Biochemist: The target is a bacterial four helix bundle protein, with this sequence: MKDFRDLVVWQKSHAFTMEVYRATSRFPDTERYGLTSQLRRSAASIPANIAEGCGRGSDPDLRRFLQMAMGSASESEYHILLAEDLEYIKSDKAERLASGVQEIKRMLATFIAKLAPTNPPKPRA

The starting minibinder is: SGEAEELAREFYGNIKDEIILLIGIWIHLAKSPEELRRAEAALEEAKRAKKNGTVEEAIEALRRSNPGSEEVERDIEEVRRRIEEFRRRNQ

In silico complex, binder last:
Amino acid sequence: MKDFRDLVVWQKSHAFTMEVYRATSRFPDTERYGLTSQLRRSAASIPANIAEGCGRGSDPDLRRFLQMAMGSASESEYHILLAEDLEYIKSDKAERLASGVQEIKRMLATFIAKLAPTNPPKPRA
Amino acid sequence: SGEAEELAREFYGNIKDEIILLIGIWIHLAKSPEELRRAEAALEEAKRAKKNGTVEEAIEALRRSNPGSEEVERDIEEVRRRIEEFRRRNQ
């Protein structure tokens, strides 16, 4: 198993996390333990889940953790939408963040699909 | 450089990154030392194409990562379809 640092999807998700930390640095202090914390956590969970999947040593486990990374990416999408609607980030910055996480989700979907086991036809009727 | 050039640079950069992902998956799935070395060499070709080359060079790197693979050829067809769609939209 190669180091997770060699995976482009990890590299992009780590860069996305850094952008989220920068974007949230000027959120109101009242959000310190609210949206600021929640968005940073969901963003950081993307590369963390990828890294954990790489450390597991089996394709089913890797696939499972990539699916968890996909969930965290979707959560980040929502938090970015909320931050924009609350006017904590401007529309152009929100669009760049959303585009970044959507590209990550595309890469996760591709990776997950290629790790799918061969599914026999469901025996029925 | 104009808006169209920046959009194209971003699009082709994303295509090259997806190719690098696909080759990385073949490295992960390699079943023999020969398959692994071939895919690793292809990865280095794709990284060079991203840095100083063309998307066509990256596509050829992808083809060389697992020669004869039907799945790789389908991936290449998908990449080419996306490029053609992008070109038509930006004429």
């Amino acid at each position: 198993m190669k180091d997770f640092r060699d995976l482009v999807v990890w590299q992009k998700s780590h860069a996305f996390t850094m952008e989220v930390y920068r974007a949230t640095s000027r959120f109101p202090d009242t959000e310190r333990y609210g949206l600021t914390s929640q968005l940073r956590r969901s963003a950081a969970s993307i590369p963390a889940n990828i890294a954990e999947g790489c450390g597991r040593g089996s394709d089913p486990d890797l696939r499972r953790f990539l699916q968890m990374a996909m969930g965290s990416a979707s959560e980040s999408e929502y938090h970015i939408l909320l931050a924009e609607d609350l006017e904590y980030i401007k529309s152009d910055k929100a669009e760049r963040l959303a585009s970044g996480v959507q590209e990550i989700k595309r890469m996760l979907a591709t990776f997950i699909a290629k790790l799918a086991p061969t599914n026999p036809p469901k025996p029925r009727a | 450089s104009g808006e169209a050039e920046e959009l194209a640079r971003e699009f082709y950069g994303n295509i090259k990154d997806e190719i690098i992902l696909l080759i990385g998956i073949w490295i992960h799935l390699a079943k023999s030392p020969e398959e692994l070395r071939r895919a690793e060499a292809a990865l280095e070709e794709a990284k060079r194409a991203k840095k100083n080359g063309t998307v066509e060079e990256a596509i050829e790197a992808l083809r060389r990562s697992n020669p004869g693979s039907e799945e790789v050829e389908r991936d290449i067809e998908e990449v080419r379809r996306r490029i053609e769609e992008f070109r038509r939209r930006n004429q």

Structural biologist: All structures and effects here come from computation, and none from measurement.

Biochemist: The first round is p.Arg82Asp, in the binder's helix 4. What happens?

Structural biologist: Arg82 rests against the target's Arg106, despite their like charges. The predicted effect is negative. Aspartate finds no lasting partner, and although binder Ile27 gains contact with target Met1, binder Asn14 leaves target Glu103 and binder Glu18 loses its salt bridge to Arg106. Aspartate may be too short to exploit the opposite charge.

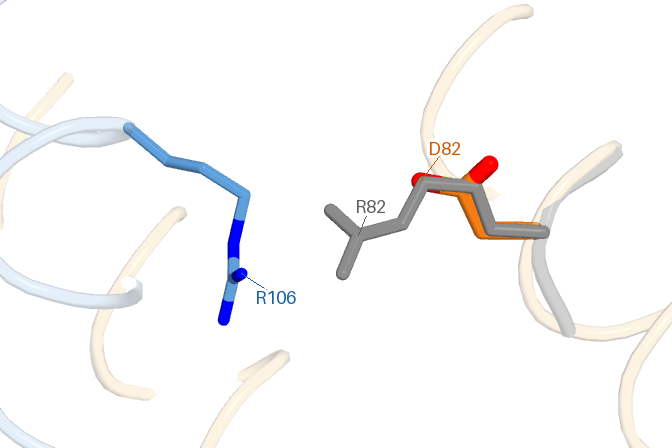
The change p.Arg82Asp beside target Arg106, with the old side chain gray, the new one orange and the target blue. Each close-up shows one of several predicted models, with close polar atoms joined by dashes; the description keeps to bonds found in a majority of the models.

Biochemist: What about p.Glu40Asp, in helix 2?

Structural biologist: Glu40 has no stable contact with the target, yet the effect is negative. Aspartate makes none either, and binder Arg82 comes off target Arg106. The contacts don't explain why this shortening matters.

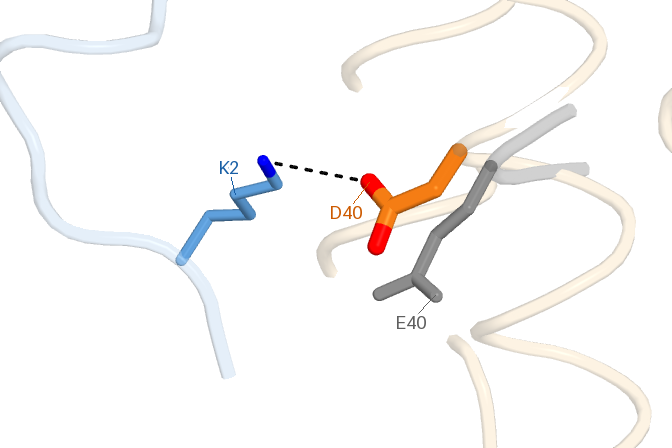
The change p.Glu40Asp, with target Lys2.

Biochemist: And p.Leu21Lys, in helix 1?

Structural biologist: Leu21 nestles among the target's Val8, Val9, Met107 and Thr110. The result is strongly negative, and the binder can no longer be placed reliably. Burying a charge in that largely nonpolar patch is probably costly.

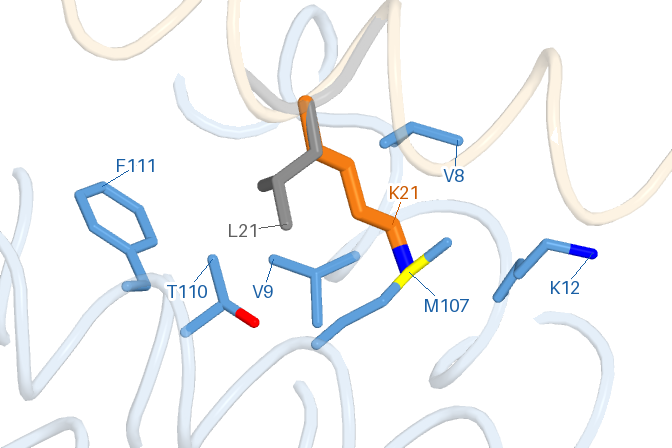
The change p.Leu21Lys, overlaid on the earlier pose, with target Val8, Val9, Met107 and Thr110.

Biochemist: Next door, what does p.Ile20Tyr do?

Structural biologist: Ile20 leans on target Val8. This change has a large negative effect. Tyrosine still touches Val8, but binder His28 loses its hydrogen bond to target Asp59, and binder Asn14 and Arg82 stop packing against target Glu103 and Arg106. The bulky ring may nudge the binder out of register.

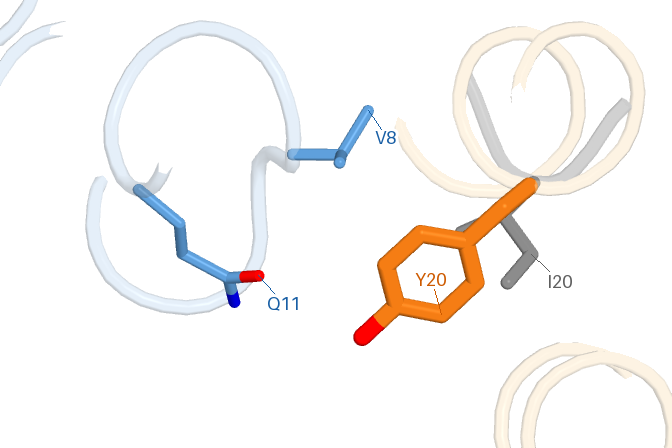
The change p.Ile20Tyr, with target Val8 and Gln11.

Biochemist: How does p.Trp26Arg, also in helix 1, fare?

Structural biologist: Trp26 makes no persistent contact with the target. The predicted effect is strongly positive, and this becomes the working design. Arginine has no regular partner either, but binder Asn14 gains a hydrogen bond to target Lys12, and binder Arg82 a salt bridge to target Glu103. The benefit looks indirect, perhaps through how the binder's helices settle.

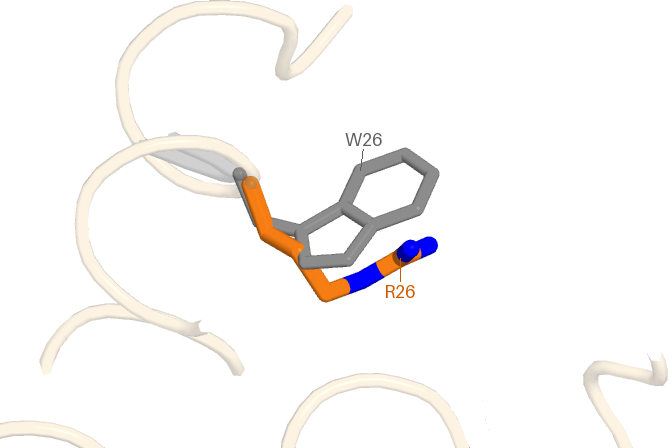
The change p.Trp26Arg, with no target residue near enough to draw.

Biochemist: On that background, what comes of p.Arg82Glu?

Structural biologist: Arg82 now pairs with target Glu103 while lying against target Arg106. The effect is strongly negative. Glutamate holds on to neither, binder Asn14 loses target Lys12 and Glu103, and binder Asp17 ends up near the like-charged Glu103. Both acids fare poorly here, suggesting that arginine's reach and its attraction to Glu103 outweigh repulsion from Arg106.

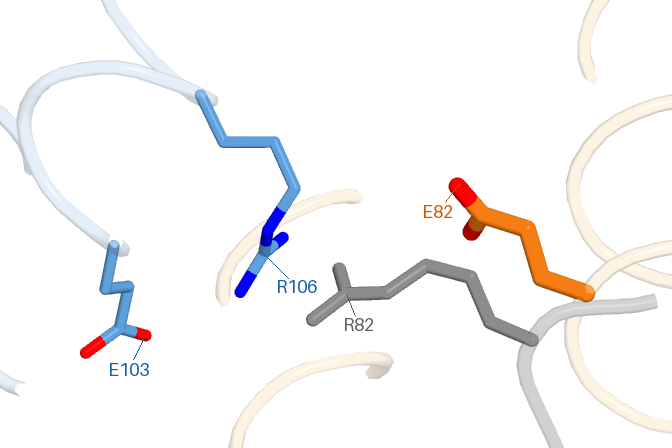
The change p.Arg82Glu, with target Glu103 and Arg106.

Biochemist: Staying in helix 4, what about p.Asp75Gln?

Structural biologist: Asp75 forms a salt bridge with target Lys114. Replacing it has a large negative effect, leaving no dependable binding arrangement. Glutamine can hydrogen bond but is neutral, so the charge probably matters.

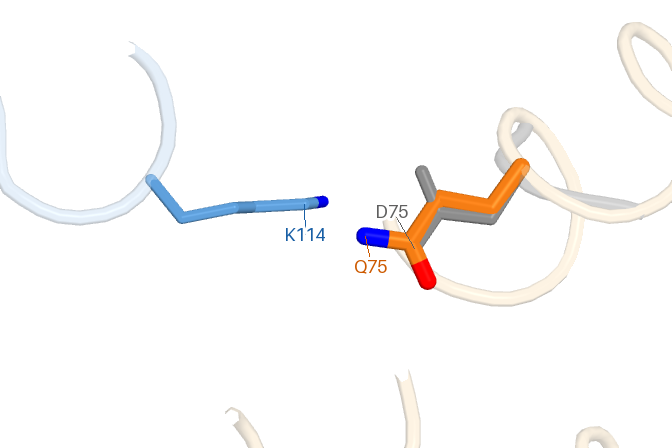
The change p.Asp75Gln, overlaid on the earlier pose, with target Lys114.

Biochemist: What does p.Asp17Trp do in helix 1?

Structural biologist: Asp17 touches the target's Val8 and Lys12, forming a salt bridge with the lysine. The outcome is strongly negative. Tryptophan touches both but cannot pair charges. Binder Glu18, His28 and Leu29 pick up target Thr110, Lys2 and Leu115, respectively, while binder Asn14 loses its partners and His28 leaves target Met1. The new contacts apparently cannot replace the polar network around Lys12.

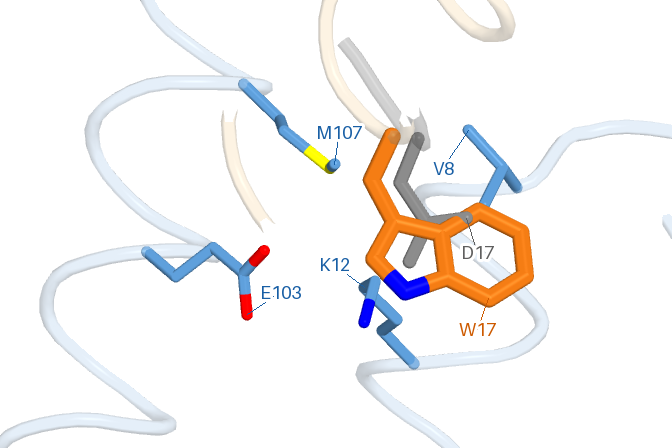
The change p.Asp17Trp, with target Val8, Lys12, Glu103 and Met107.

Biochemist: And p.Asp75Tyr?

Structural biologist: The working design still has Asp75 paired with target Lys114. The effect is strongly negative, and the binder's placement becomes uncertain. An aromatic ring serves no better than an amide, which again points to a need for the negative charge.

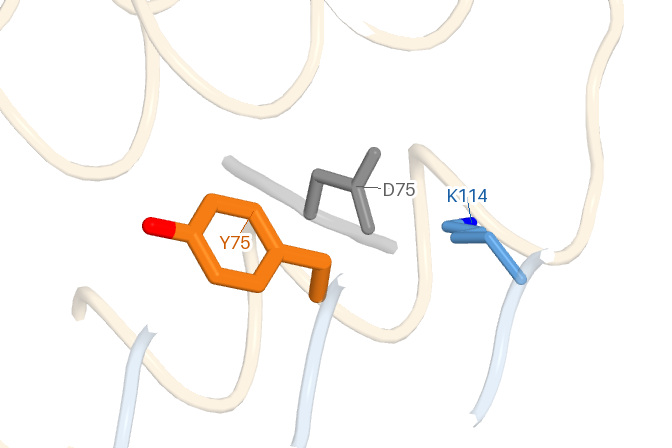
The change p.Asp75Tyr, with target Lys114.

Biochemist: How does p.Leu21Arg turn out?

Structural biologist: At this stage Leu21 sits against the target's Val8, Met107 and Thr110. The prediction is strongly negative, with no trustworthy model of the complex. As with lysine, the likely trouble is a charged tip where the target offers nonpolar surface.

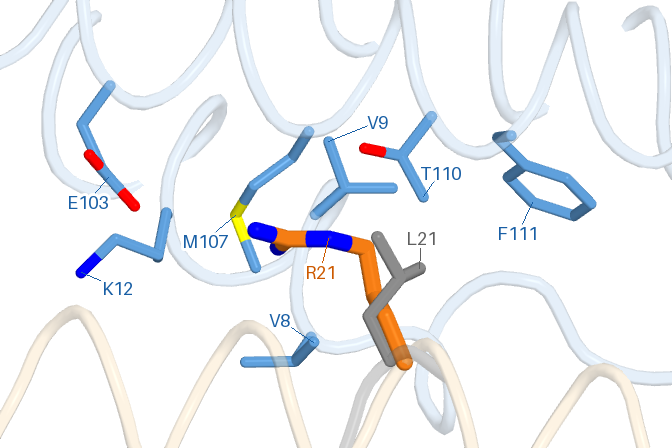
The change p.Leu21Arg, overlaid on the earlier pose, with target Val8, Val9, Met107 and Thr110.

Biochemist: What happens with p.Glu71Asn, in helix 4?

Structural biologist: Glu71 lies along target Lys114 and forms a salt bridge with it. This round has a large negative effect. The shorter, neutral asparagine loses touch with the target, binder Arg26 comes near the like-charged Lys114, and binder Asn14 loses its hydrogen bond to target Lys12. Lys114 seems to need both binder acids, Glu71 and Asp75, which sit a helical turn apart.

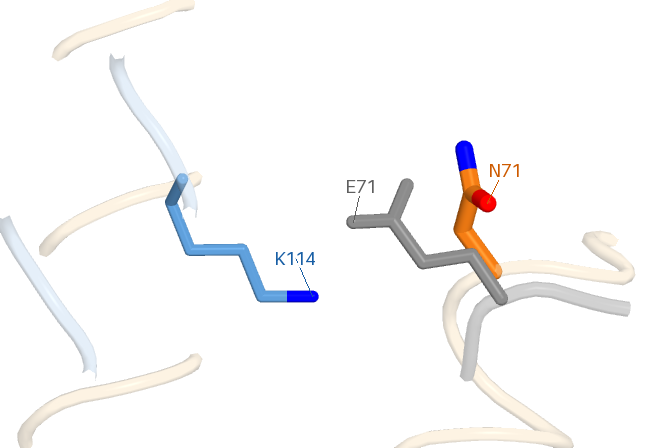
The change p.Glu71Asn, with target Lys114.

Biochemist: Back in helix 1, what about p.Glu18Tyr?

Structural biologist: Glu18 only grazes the target's Arg106, Met107 and Thr110 in the working design. The effect is positive, so the change is kept. Tyrosine lies against Thr110 and hydrogen bonds to it, while binder Leu21 gives up that residue. A ring bearing a hydroxyl plausibly suits threonine, which is itself part nonpolar and part polar.

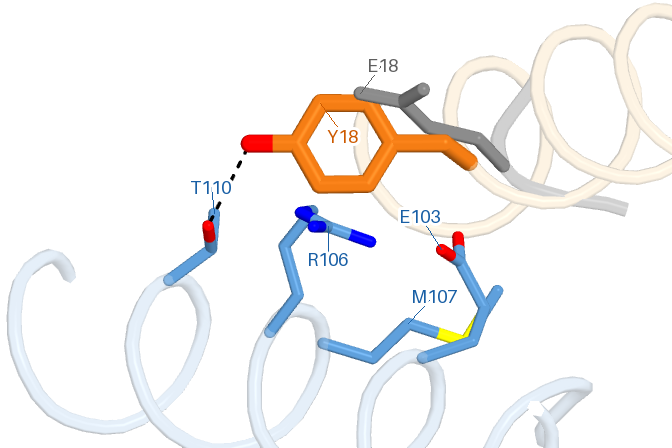
The change p.Glu18Tyr, with target Glu103, Arg106, Met107 and Thr110.

Biochemist: And p.Arg9Glu, earlier in that helix?

Structural biologist: Arg9 has no regular partner on the target. The effect is neutral, and the working design keeps arginine. Glutamate has no partner either, so this charge probably lies too far from the interface to matter.

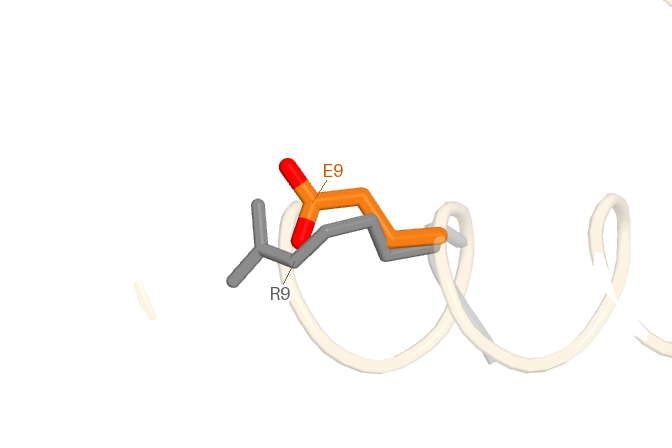
The change p.Arg9Glu, with no target residue near enough to draw.

Biochemist: What comes of p.Ile25Tyr, further along helix 1?

Structural biologist: Ile25 presses against the target's Phe111 and Lys114. The effect is strongly negative. Tyrosine keeps both, adds target Leu7 and Thr110, and hydrogen bonds to the backbone of target Met107, but the binder shifts. Its His28 now meets target Leu7, Cys54 and Phe111, while its Asn14 loses target Lys12 and Glu103, and its Asp17 slips off target Val8. The larger ring seems to gain local contacts at the expense of the overall fit.

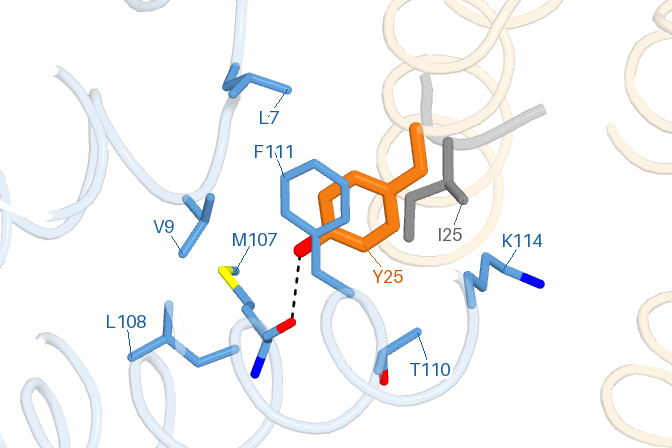
The change p.Ile25Tyr, with target Leu7, Met107, Thr110, Phe111 and Lys114.

Biochemist: Beside it, how does p.Gly24Gln fare?

Structural biologist: Gly24 just brushes target Met1. The predicted effect is positive, and the change joins the working design. Glutamine hydrogen bonds to the backbone of the target's Asp6 and Val8 and rests on its Leu7. It probably fills space that glycine leaves empty, reaching backbone groups that are free to bond.

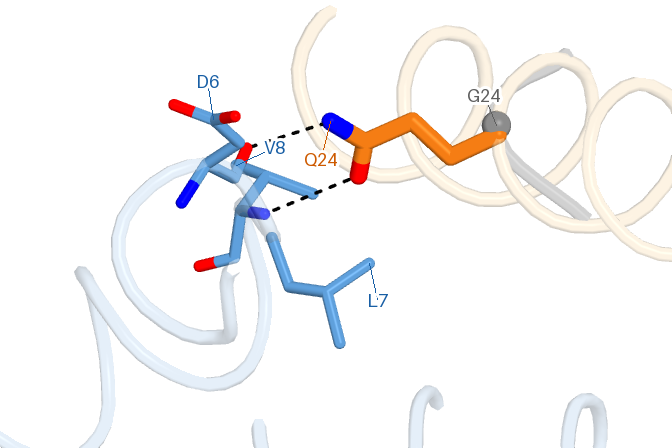
The change p.Gly24Gln, with target Asp6, Leu7 and Val8.

Biochemist: What does p.Leu21Met do?

Structural biologist: Leu21 now contacts the target's Val9 and Met107. The outcome is essentially unchanged, so leucine stays. Methionine touches target Met107 and Thr110. Set beside lysine and arginine, this suggests that nonpolar character matters more here than exact shape.

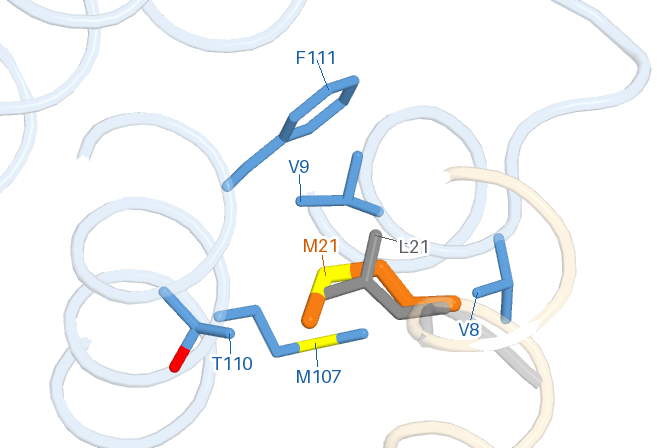
The change p.Leu21Met, with target Val8, Val9, Met107, Thr110 and Phe111.

Biochemist: And p.His28Asn, toward the end of helix 1?

Structural biologist: His28 touches the target's Met1 and Leu62 and hydrogen bonds to its Asp59. The effect is neutral, and histidine remains. Asparagine loses Leu62 but preserves the Met1 contact and the bond to Asp59, which may be the position's main job.

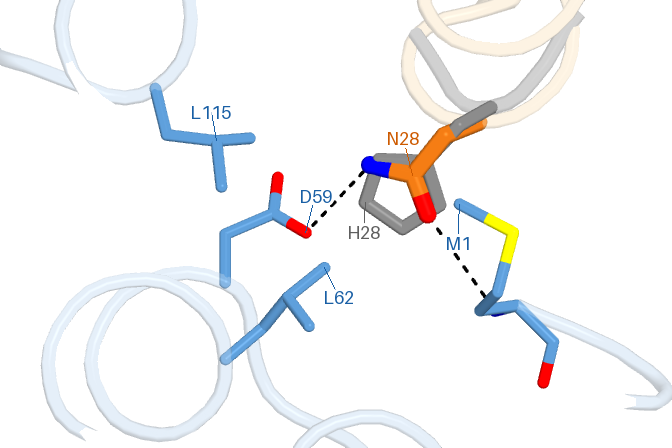
The change p.His28Asn, with target Met1, Asp59, Leu62 and Leu115.

Biochemist: What about p.Gln24Glu?

Structural biologist: Gln24 bonds to the target backbone at Asp6 and Val8 and touches Leu7. There is no appreciable effect, so glutamine is retained. Glutamate loses the bond to Asp6, keeps the one to Val8, and lies against Leu7 and Val8. Similar length and the ability to accept a hydrogen bond appear sufficient.

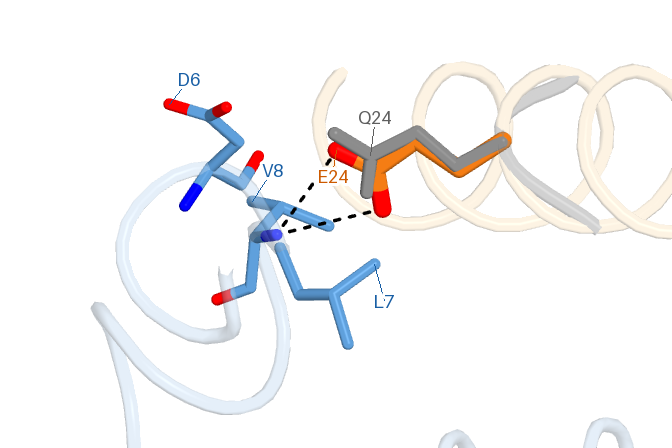
The change p.Gln24Glu, with target Asp6, Leu7 and Val8.

Biochemist: Which design comes out best overall?

Structural biologist: The one carrying p.Trp26Arg, p.Glu18Tyr and p.Gly24Gln. Their combined predicted effect relative to the start is strongly positive, and the interface is modelled with confidence. Its sequence is: SGEAEELAREFYGNIKDYIILLIQIRIHLAKSPEELRRAEAALEEAKRAKKNGTVEEAIEALRRSNPGSEEVERDIEEVRRRIEEFRRRNQ

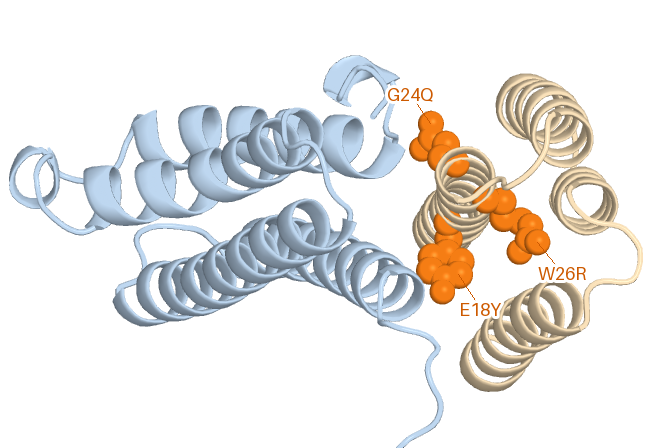
The whole final complex, with the target pale blue, the binder pale orange and side chains that differ from the start as orange spheres.

Biochemist: So what does this target want from a binder?

Structural biologist: The predictions favor a nonpolar center on helix 1: isoleucine at 20 against target Val8, leucine or methionine at 21 against target Met107, and isoleucine at 25 against target Phe111 and Lys114. Around it they favor hydrogen bonding side chains: tyrosine at 18 for target Thr110, glutamine or glutamate at 24 for the target backbone at Val8, and histidine or asparagine at 28 for target Asp59.

They also favor matched charges: binder Asp17, supported by Asn14, at target Lys12; binder Glu71 and Asp75 at target Lys114; and binder Arg82 at target Glu103. Arginine is preferred to tryptophan at binder position 26, though no direct contact explains it. The things to avoid in the binder are a positive charge at 21, an acid at 82, neutral replacements for the acids at 17, 71 and 75, shortening Glu40 to aspartate, and tyrosine at 20 or 25, where extra bulk appears to unsettle contacts elsewhere.